Interviewer: A tryptophan lies on a strand amid this binding site, on an endonuclease/exonuclease/phosphatase domain-containing protein from Fagales. The target sequence is MNLILSWNVKGLNVVEKRLQIRNLLRTWRPDIVCLQETKLEWIARGIVRSIWSCPYIDWLYLGFKGASGGIVLMWDQRLVEKVEEAVGQFSVSCKFKNVGDMGQI

The binder, a nanobody, starts as QVQLQESGGGLVQAGGSLRLSCAVSGITVSTSHLYWYRQAPGKQRELVAIIYKSGDIFYADSAKGRFTISRDNTKNTVYLQMDNLKPEDTAVYYCNADNVDGEYWGQGTQVTVSS

A model of the two together, with the target as the first chain:
Amino acid sequence: MNLILSWNVKGLNVVEKRLQIRNLLRTWRPDIVCLQETKLEWIARGIVRSIWSCPYIDWLYLGFKGASGGIVLMWDQRLVEKVEEAVGQFSVSCKFKNVGDMGQI
Amino acid sequence: QVQLQESGGGLVQAGGSLRLSCAVSGITVSTSHLYWYRQAPGKQRELVAIIYKSGDIFYADSAKGRFTISRDNTKNTVYLQMDNLKPEDTAVYYCNADNVDGEYWGQGTQVTVSS
């Protein structure tokens, strides 16, 4: 069973917000995290790791553009595998499968 | 083992062009987020351009309209085409790749723009 967290964070430039999210992720231990309205034009591993300390994190980012407030999609690559993606001007869509499903035999 | 090796830097007069290359081995550029940073003497390292693994591209304000990031998946290489160079562009330019296995840096290539 996969746990997906989705949250409109309304900005990630503030360290206190990132710590709040980090604490939430430690509590819930999700497999997939989607954060909206990051208000960051770009993102790199430093910001991602400040939010989620998972050592096996993979991620996609759609930057802040006009009406889009920025979208980061993150997942633990040991638990799920991204098998499809579509990145539009204002949207990110991904399909995942569980890693155990591929390694059952 | 992963290696990123920058090339194409050098001395150029203002208004000139350079094309930087970052040859990548040990990982695949098409599954990595790829960054160009630069660091001028006495300044902090700053972002120049990104090509995310999705293909989405971002340019810092200092690069917009003058620089173009691209990748060639068959050569496993990332490029930074720099046009209309200015003395302010003088810096060491670093290639950076980020994927699920880790973050990797090249050693940098010097770009010097004379007036």

How do they meet?

Designer: That tryptophan, the target's Trp59, lies against the nanobody's CDR1 and CDR2 loops. The target's Trp42 meets CDR2 and the framework, while its helical Arg45 meets CDR3. Numbering is sequential along each chain, not by an antibody scheme. Every structure and binding effect here is computed, not measured.

Interviewer: Take methionine in place of the binder's His33 and aspartate in place of Phe58. His33 rests on target Trp59 and hydrogen-bonds to its backbone; Phe58 lies against target Glu41 and Trp42. True or false: binding stays about equal?

Designer: False; predicted binding is far worse, with no reliable pose. Methionine cannot make the histidine's bond, and aspartate may repel Glu41.

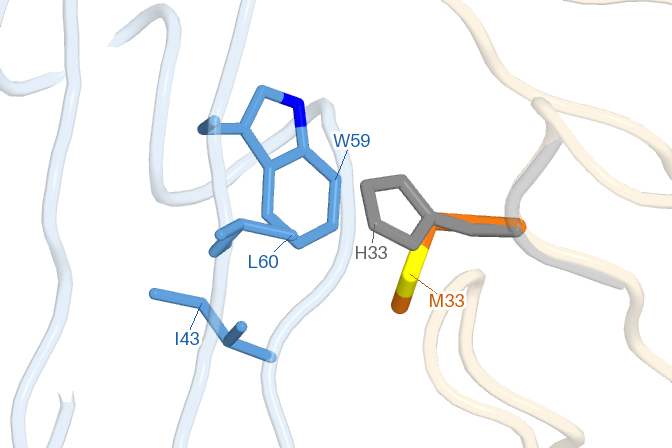
Methionine in place of His33, overlaid on the earlier pose by target Ile43, Trp59 and Leu60, with old side chains gray, new ones orange and target residues blue. Here and below, any dashes link polar atoms that lie close in one sampled model; only those that persist from model to model count as bonds in the text.

Interviewer: Predict the consequence of leucine in place of Phe58, arginine in place of Asn99 and glutamine in place of Glu103. The latter two CDR3 residues touch target Arg45, Asn99 through its backbone.

Designer: Probably much weaker engagement, with no settled arrangement. Adding positive charge and removing negative charge near an arginine could explain it, as could losing the aromatic ring.

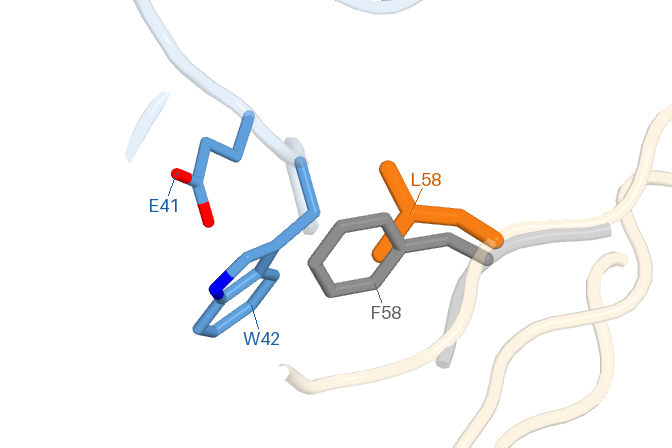
Leucine in place of Phe58, with target Glu41 and Trp42.

Interviewer: What happens with glycine in place of Lys53 and tyrosine in place of Ser54, in CDR2? Lys53 forms a salt bridge with target Asp58 and rests on Leu60; Ser54 grazes target Leu60, Glu85 and Val87.

Designer: Binding likely falls sharply, and the placement is uncertain. Glycine gives up the salt bridge, and tyrosine may be too bulky.

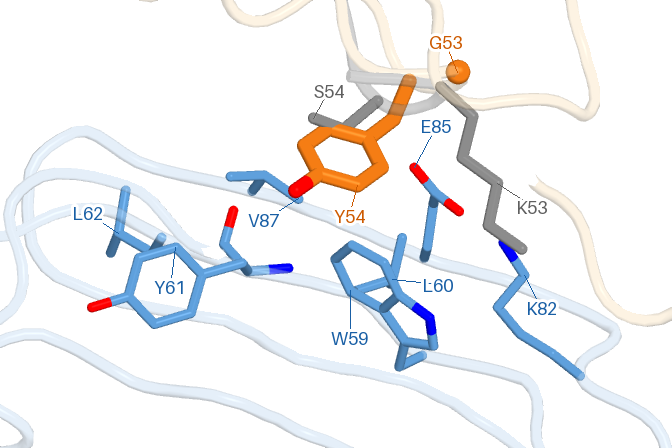
Glycine and tyrosine in place of Lys53 and Ser54, overlaid on the earlier pose near target Leu60, Glu85 and Val87.

Interviewer: Is the interaction reinforced by tyrosine in place of Asp98 and arginine in place of Val100? In CDR3, Asp98 pairs with target Arg45, and Val100 sits against target Asp58 and Gln77.

Designer: No, likely undermined. No dependable pose emerges, but trading a salt bridge for extra positive charge near Arg45 is a plausible cause.

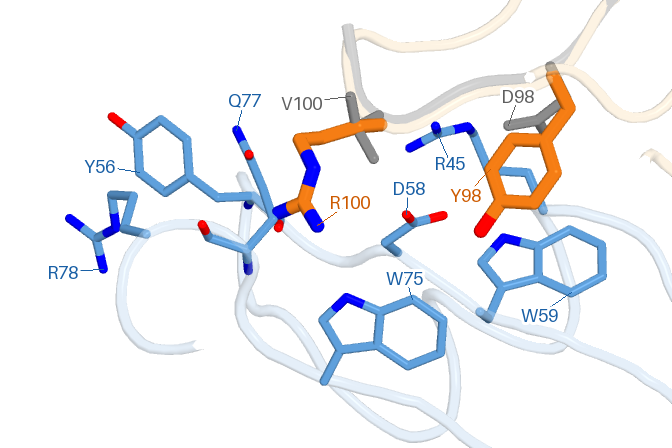
Tyrosine and arginine in place of Asp98 and Val100, overlaid on the earlier pose near target Arg45, Asp58 and Gln77.

Interviewer: Evaluate leucine in place of both Tyr52 and Phe58, with glutamate in place of Asp56. In CDR2, Tyr52 hydrogen-bonds to the target's Ile43 backbone and leans on its Trp59 and Tyr61; Asp56 pairs with target Lys65.

Designer: Predicted affinity decreases greatly, leaving the pose unresolved. Glutamate keeps the charge, so I suspect the loss of both rings from this aromatic surface.

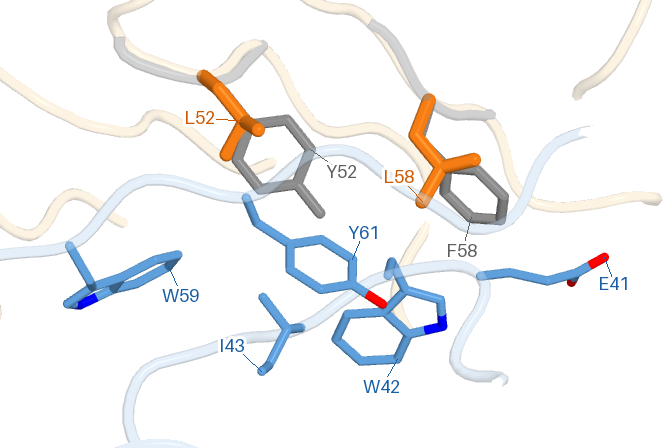
Leucines in place of Tyr52 and Phe58, overlaid on the earlier pose near target Trp42, Trp59 and Tyr61.

Interviewer: Can I order phenylalanine in place of Tyr52 and tyrosine in place of Asp98 without losing binding? They hold target Ile43 and Arg45, respectively.

Designer: No, binding likely drops steeply, with no trustworthy complex. Phenylalanine lacks the hydrogen-bonding hydroxyl, and the salt bridge goes too; either could matter.

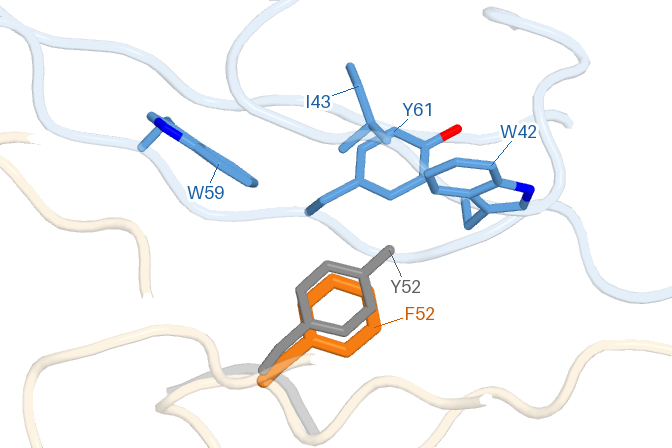
Phenylalanine in place of Tyr52, overlaid on the earlier pose near target Ile43, Trp59 and Tyr61.

Interviewer: This design has proline in place of both Ile50 and Ser54, and isoleucine in place of Val100. Ile50, in CDR2, touches target Trp42. True or false: it matches the running best?

Designer: False; it is predicted to bind far worse and finds no clear position. The prolines may distort CDR2, obscuring whatever isoleucine does.

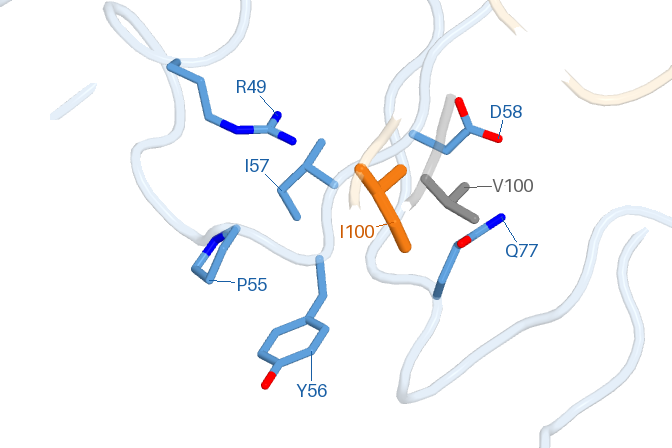
Isoleucine in place of Val100, near target Tyr56, Asp58 and Gln77.

Interviewer: Predict the result of arginine in place of Ile50, leucine in place of Tyr52 and serine in place of Asp56, whose target partners include Trp42, Ile43 and Lys65, respectively.

Designer: Probably far weaker engagement, without a credible pose. A long, charged side chain may fit poorly in that hydrophobic contact, and Tyr52's bond is gone again.

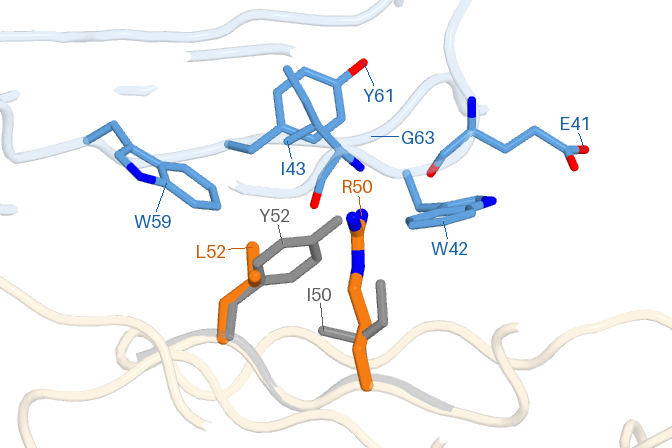
Arginine and leucine in place of Ile50 and Tyr52, overlaid on the earlier pose near target Trp42, Ile43 and Tyr61.

Interviewer: What happens with phenylalanine in place of Tyr52 and tyrosine in place of Phe58, the rings beside target Ile43 and Trp42?

Designer: Binding likely goes far down, and the pose is doubtful. Both rings survive, so hydroxyl placement seems important: missed at 52, unwelcome at 58, or both.

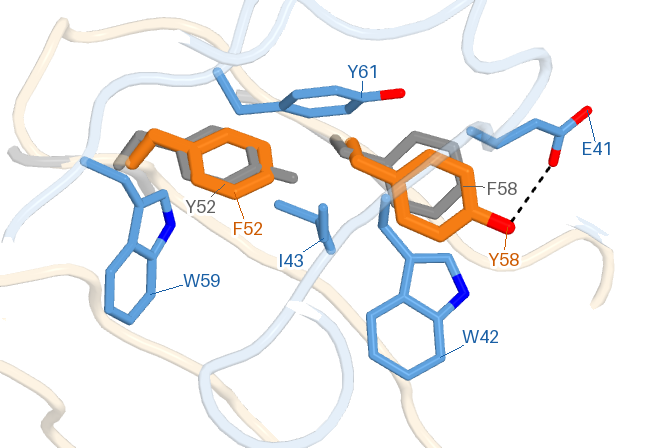
Phenylalanine and tyrosine in place of Tyr52 and Phe58, near target Glu41, Trp42 and Ile43.

Interviewer: Is the interaction reinforced by leucine in place of Phe58, beside target Trp42, and alanine in place of Val100, beside target Asp58?

Designer: No, likely badly undermined, with no firm placement. Every design with that leucine fares poorly, suggesting Trp42 prefers a flat ring, though the mutation never appears alone.

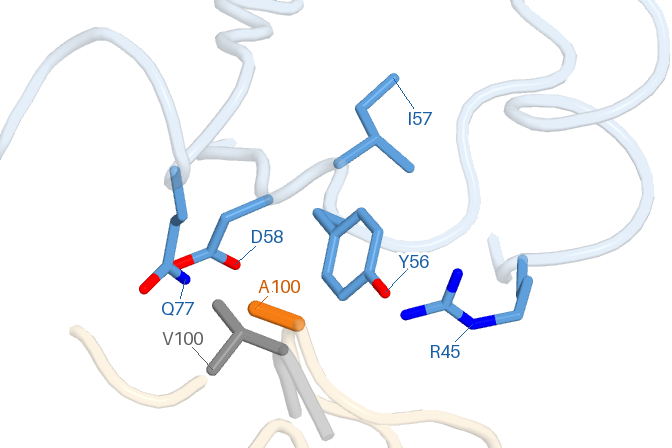
Alanine in place of Val100, near target Arg45, Asp58 and Gln77.

Interviewer: Evaluate tyrosine in place of Ser32 and glycine in place of Val100. Ser32, in CDR1, has no steady target contact; Val100 still meets target Asp58 and Gln77.

Designer: Predicted affinity increases, making this the running best. Gly100's backbone hydrogen-bonds to target Arg45 and Arg49. The binder's Asn99 switches its backbone bond from Arg45 to target Gln77, and His33 gains bonds to target Asp58 and Trp59. Glycine may let the loop settle closer. Tyr32 makes no lasting contact, but could help indirectly.

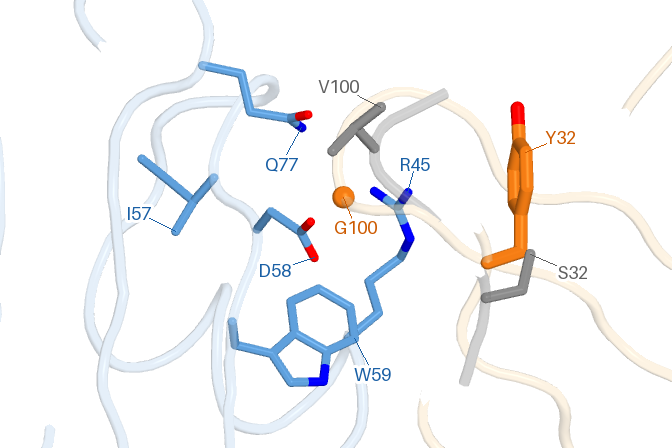
Tyrosine and glycine in place of Ser32 and Val100, with target Arg45, Asp58, Trp59 and Gln77.

Interviewer: Can I safely order serine in place of Asp56, glycine in place of Asp101 and aspartate in place of Gly102? Asp56 pairs with target Lys65; in CDR3, Asp101 rests on target Tyr56 and Gly102 brushes Arg45.

Designer: Yes, binding should improve, and all three mutations join the running best. The backbones of Gly101 and Asp102 now bond to Arg45, while Gly100 loses that bond. Ser56 only skims target Val87, so the Lys65 bridge looks dispensable. The gain may come from a better fit around Arg45.

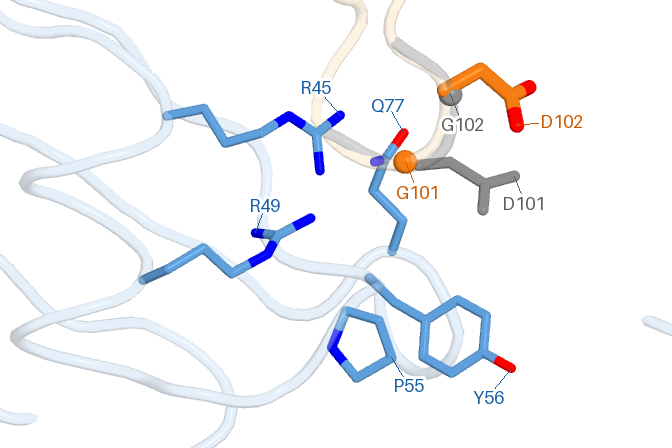
Glycine and aspartate in place of Asp101 and Gly102, near target Arg45, Arg49 and Tyr56.

Interviewer: Consider asparagine in place of Asp98 and alanine in place of Glu103. Both acids now form salt bridges with target Arg45, and Asp98 also touches target Trp59. True or false: binding equals the running best?

Designer: False; predicted binding is far worse, with no convincing pose. Asparagine roughly preserves shape, which points toward lost charge, though the two mutations cannot be separated.

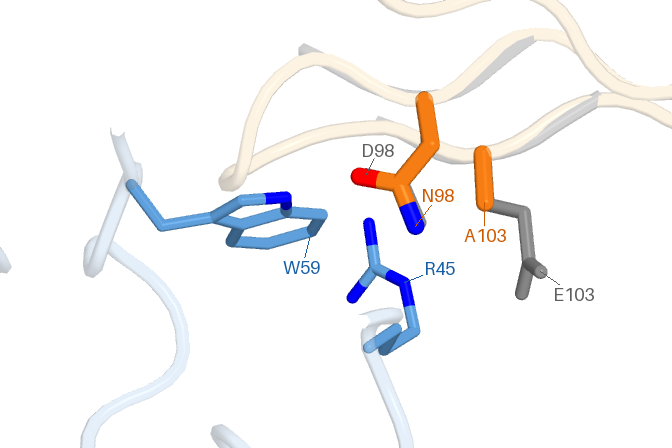
Asparagine and alanine in place of Asp98 and Glu103, overlaid on the earlier pose near target Arg45 and Trp59.

Interviewer: Predict the consequence of arginine in place of Tyr52, glutamate in place of Phe58 and tyrosine in place of Asn99. On the target, Tyr52 touches Ile43 and Tyr61, Phe58 touches Glu41 and Trp42, and Asn99 bonds to Gln77.

Designer: Probably much weaker engagement, with the orientation undetermined. Charges likely substitute poorly for those rings, especially an acid beside Glu41.

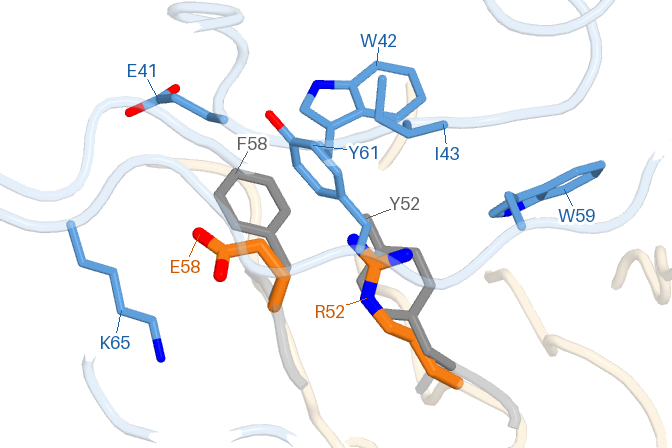
Arginine and glutamate in place of Tyr52 and Phe58, overlaid on the earlier pose near target Glu41, Trp42 and Tyr61.

Interviewer: What happens with asparagine in place of Ser54, which grazes target Glu85 and its neighbors, and alanine in place of Gly101, whose backbone bonds to target Arg45?

Designer: Binding likely goes up, and this becomes the running best. Asn54 rests against Glu85 and hydrogen-bonds to it, plausibly because the amide reaches farther than serine. Ala101 keeps its bond and may steady the loop, as Gly100 regains Arg45. Either mutation could be responsible.

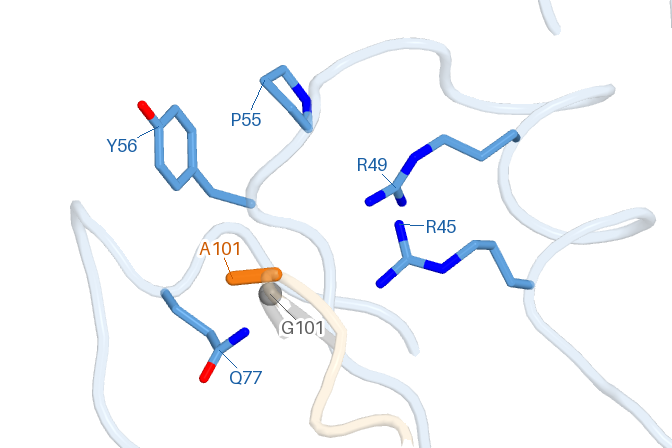
Alanine in place of Gly101, near target Arg45, Arg49 and Tyr56.

Interviewer: Is the interaction reinforced by alanine in place of Ile50, lysine in place of Tyr52 and valine in place of Lys53? Their target partners include Trp42, Ile43 and Asp58, respectively.

Designer: No, likely severely undermined, with no assured pose. CDR2 presumably loses hydrophobic packing, a hydrogen bond and a salt bridge together.

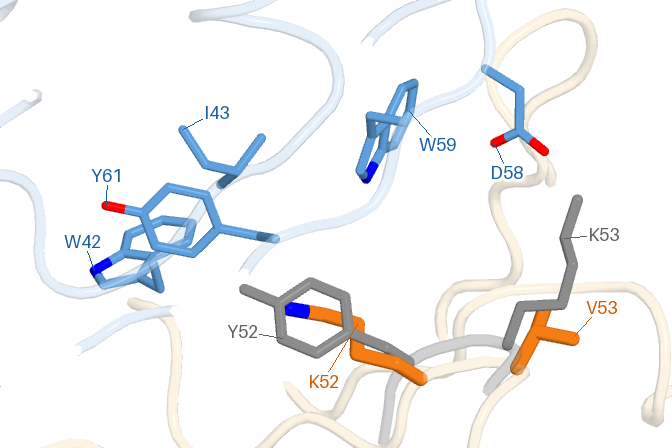
Lysine and valine in place of Tyr52 and Lys53, overlaid on the earlier pose near target Ile43, Asp58 and Tyr61.

Interviewer: Evaluate aspartate in place of His33, which bonds to target Asp58 and Trp59, and proline in place of Gly100, whose backbone holds target Arg45 and Arg49.

Designer: Predicted affinity decreases greatly, and the pose is unreliable. Aspartate may repel Asp58, while proline may forbid the loop shape glycine allows.

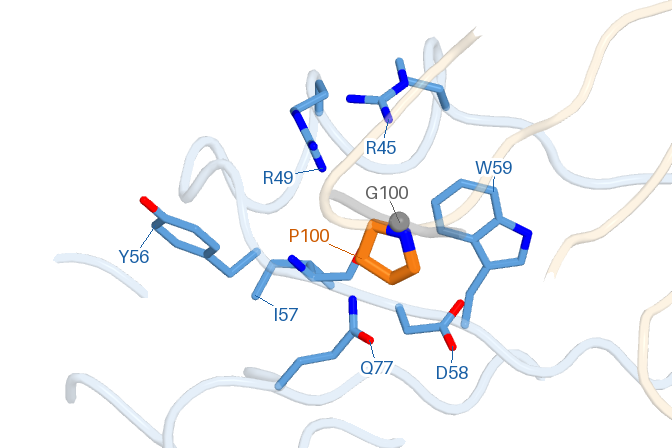
Proline in place of Gly100, overlaid on the earlier pose near target Arg45, Arg49 and Gln77.

Interviewer: Which design is best overall?

Designer: The one carrying Tyr32, Asn54, Ser56, Gly100, Ala101 and Asp102. It has a confidently modelled interface and is predicted to bind far better than the start. Its sequence is QVQLQESGGGLVQAGGSLRLSCAVSGITVSTYHLYWYRQAPGKQRELVAIIYKNGSIFYADSAKGRFTISRDNTKNTVYLQMDNLKPEDTAVYYCNADNGADEYWGQGTQVTVSS

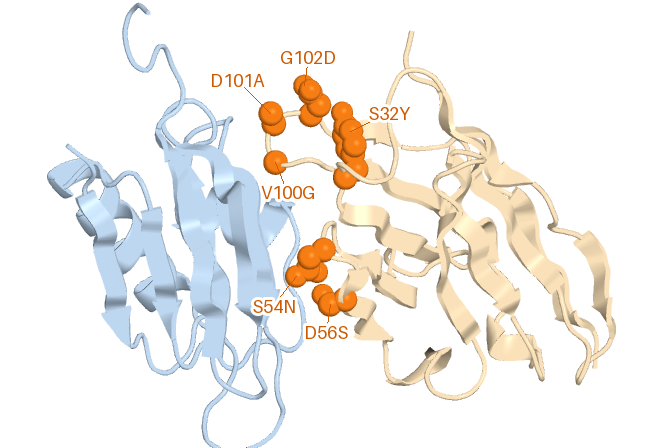
The final complex, target pale blue and binder pale orange, with side chains that differ from the start as orange spheres.

Interviewer: What does this target want from a binder?

Designer: The predictions favor keeping the binder's His33 on target Trp59, Tyr35 and Tyr52 bonded to the target's Ile43 backbone, and hydrophobic Leu47, Ile50 and Phe58 against target Trp42. They favor the binder's Lys53 opposite target Asp58, and an amide at 54 for target Glu85. In CDR3, they favor acids at 98 and 103 for target Arg45, with glycine at 100 and a small residue at 101 offering backbone bonds to the target's arginines.

Since mutations come in groups, individual roles remain inferences. Still, the predictions argue against replacing the rings at 33, 52 and 58, neutralizing the acids around Arg45, or putting proline into these loops.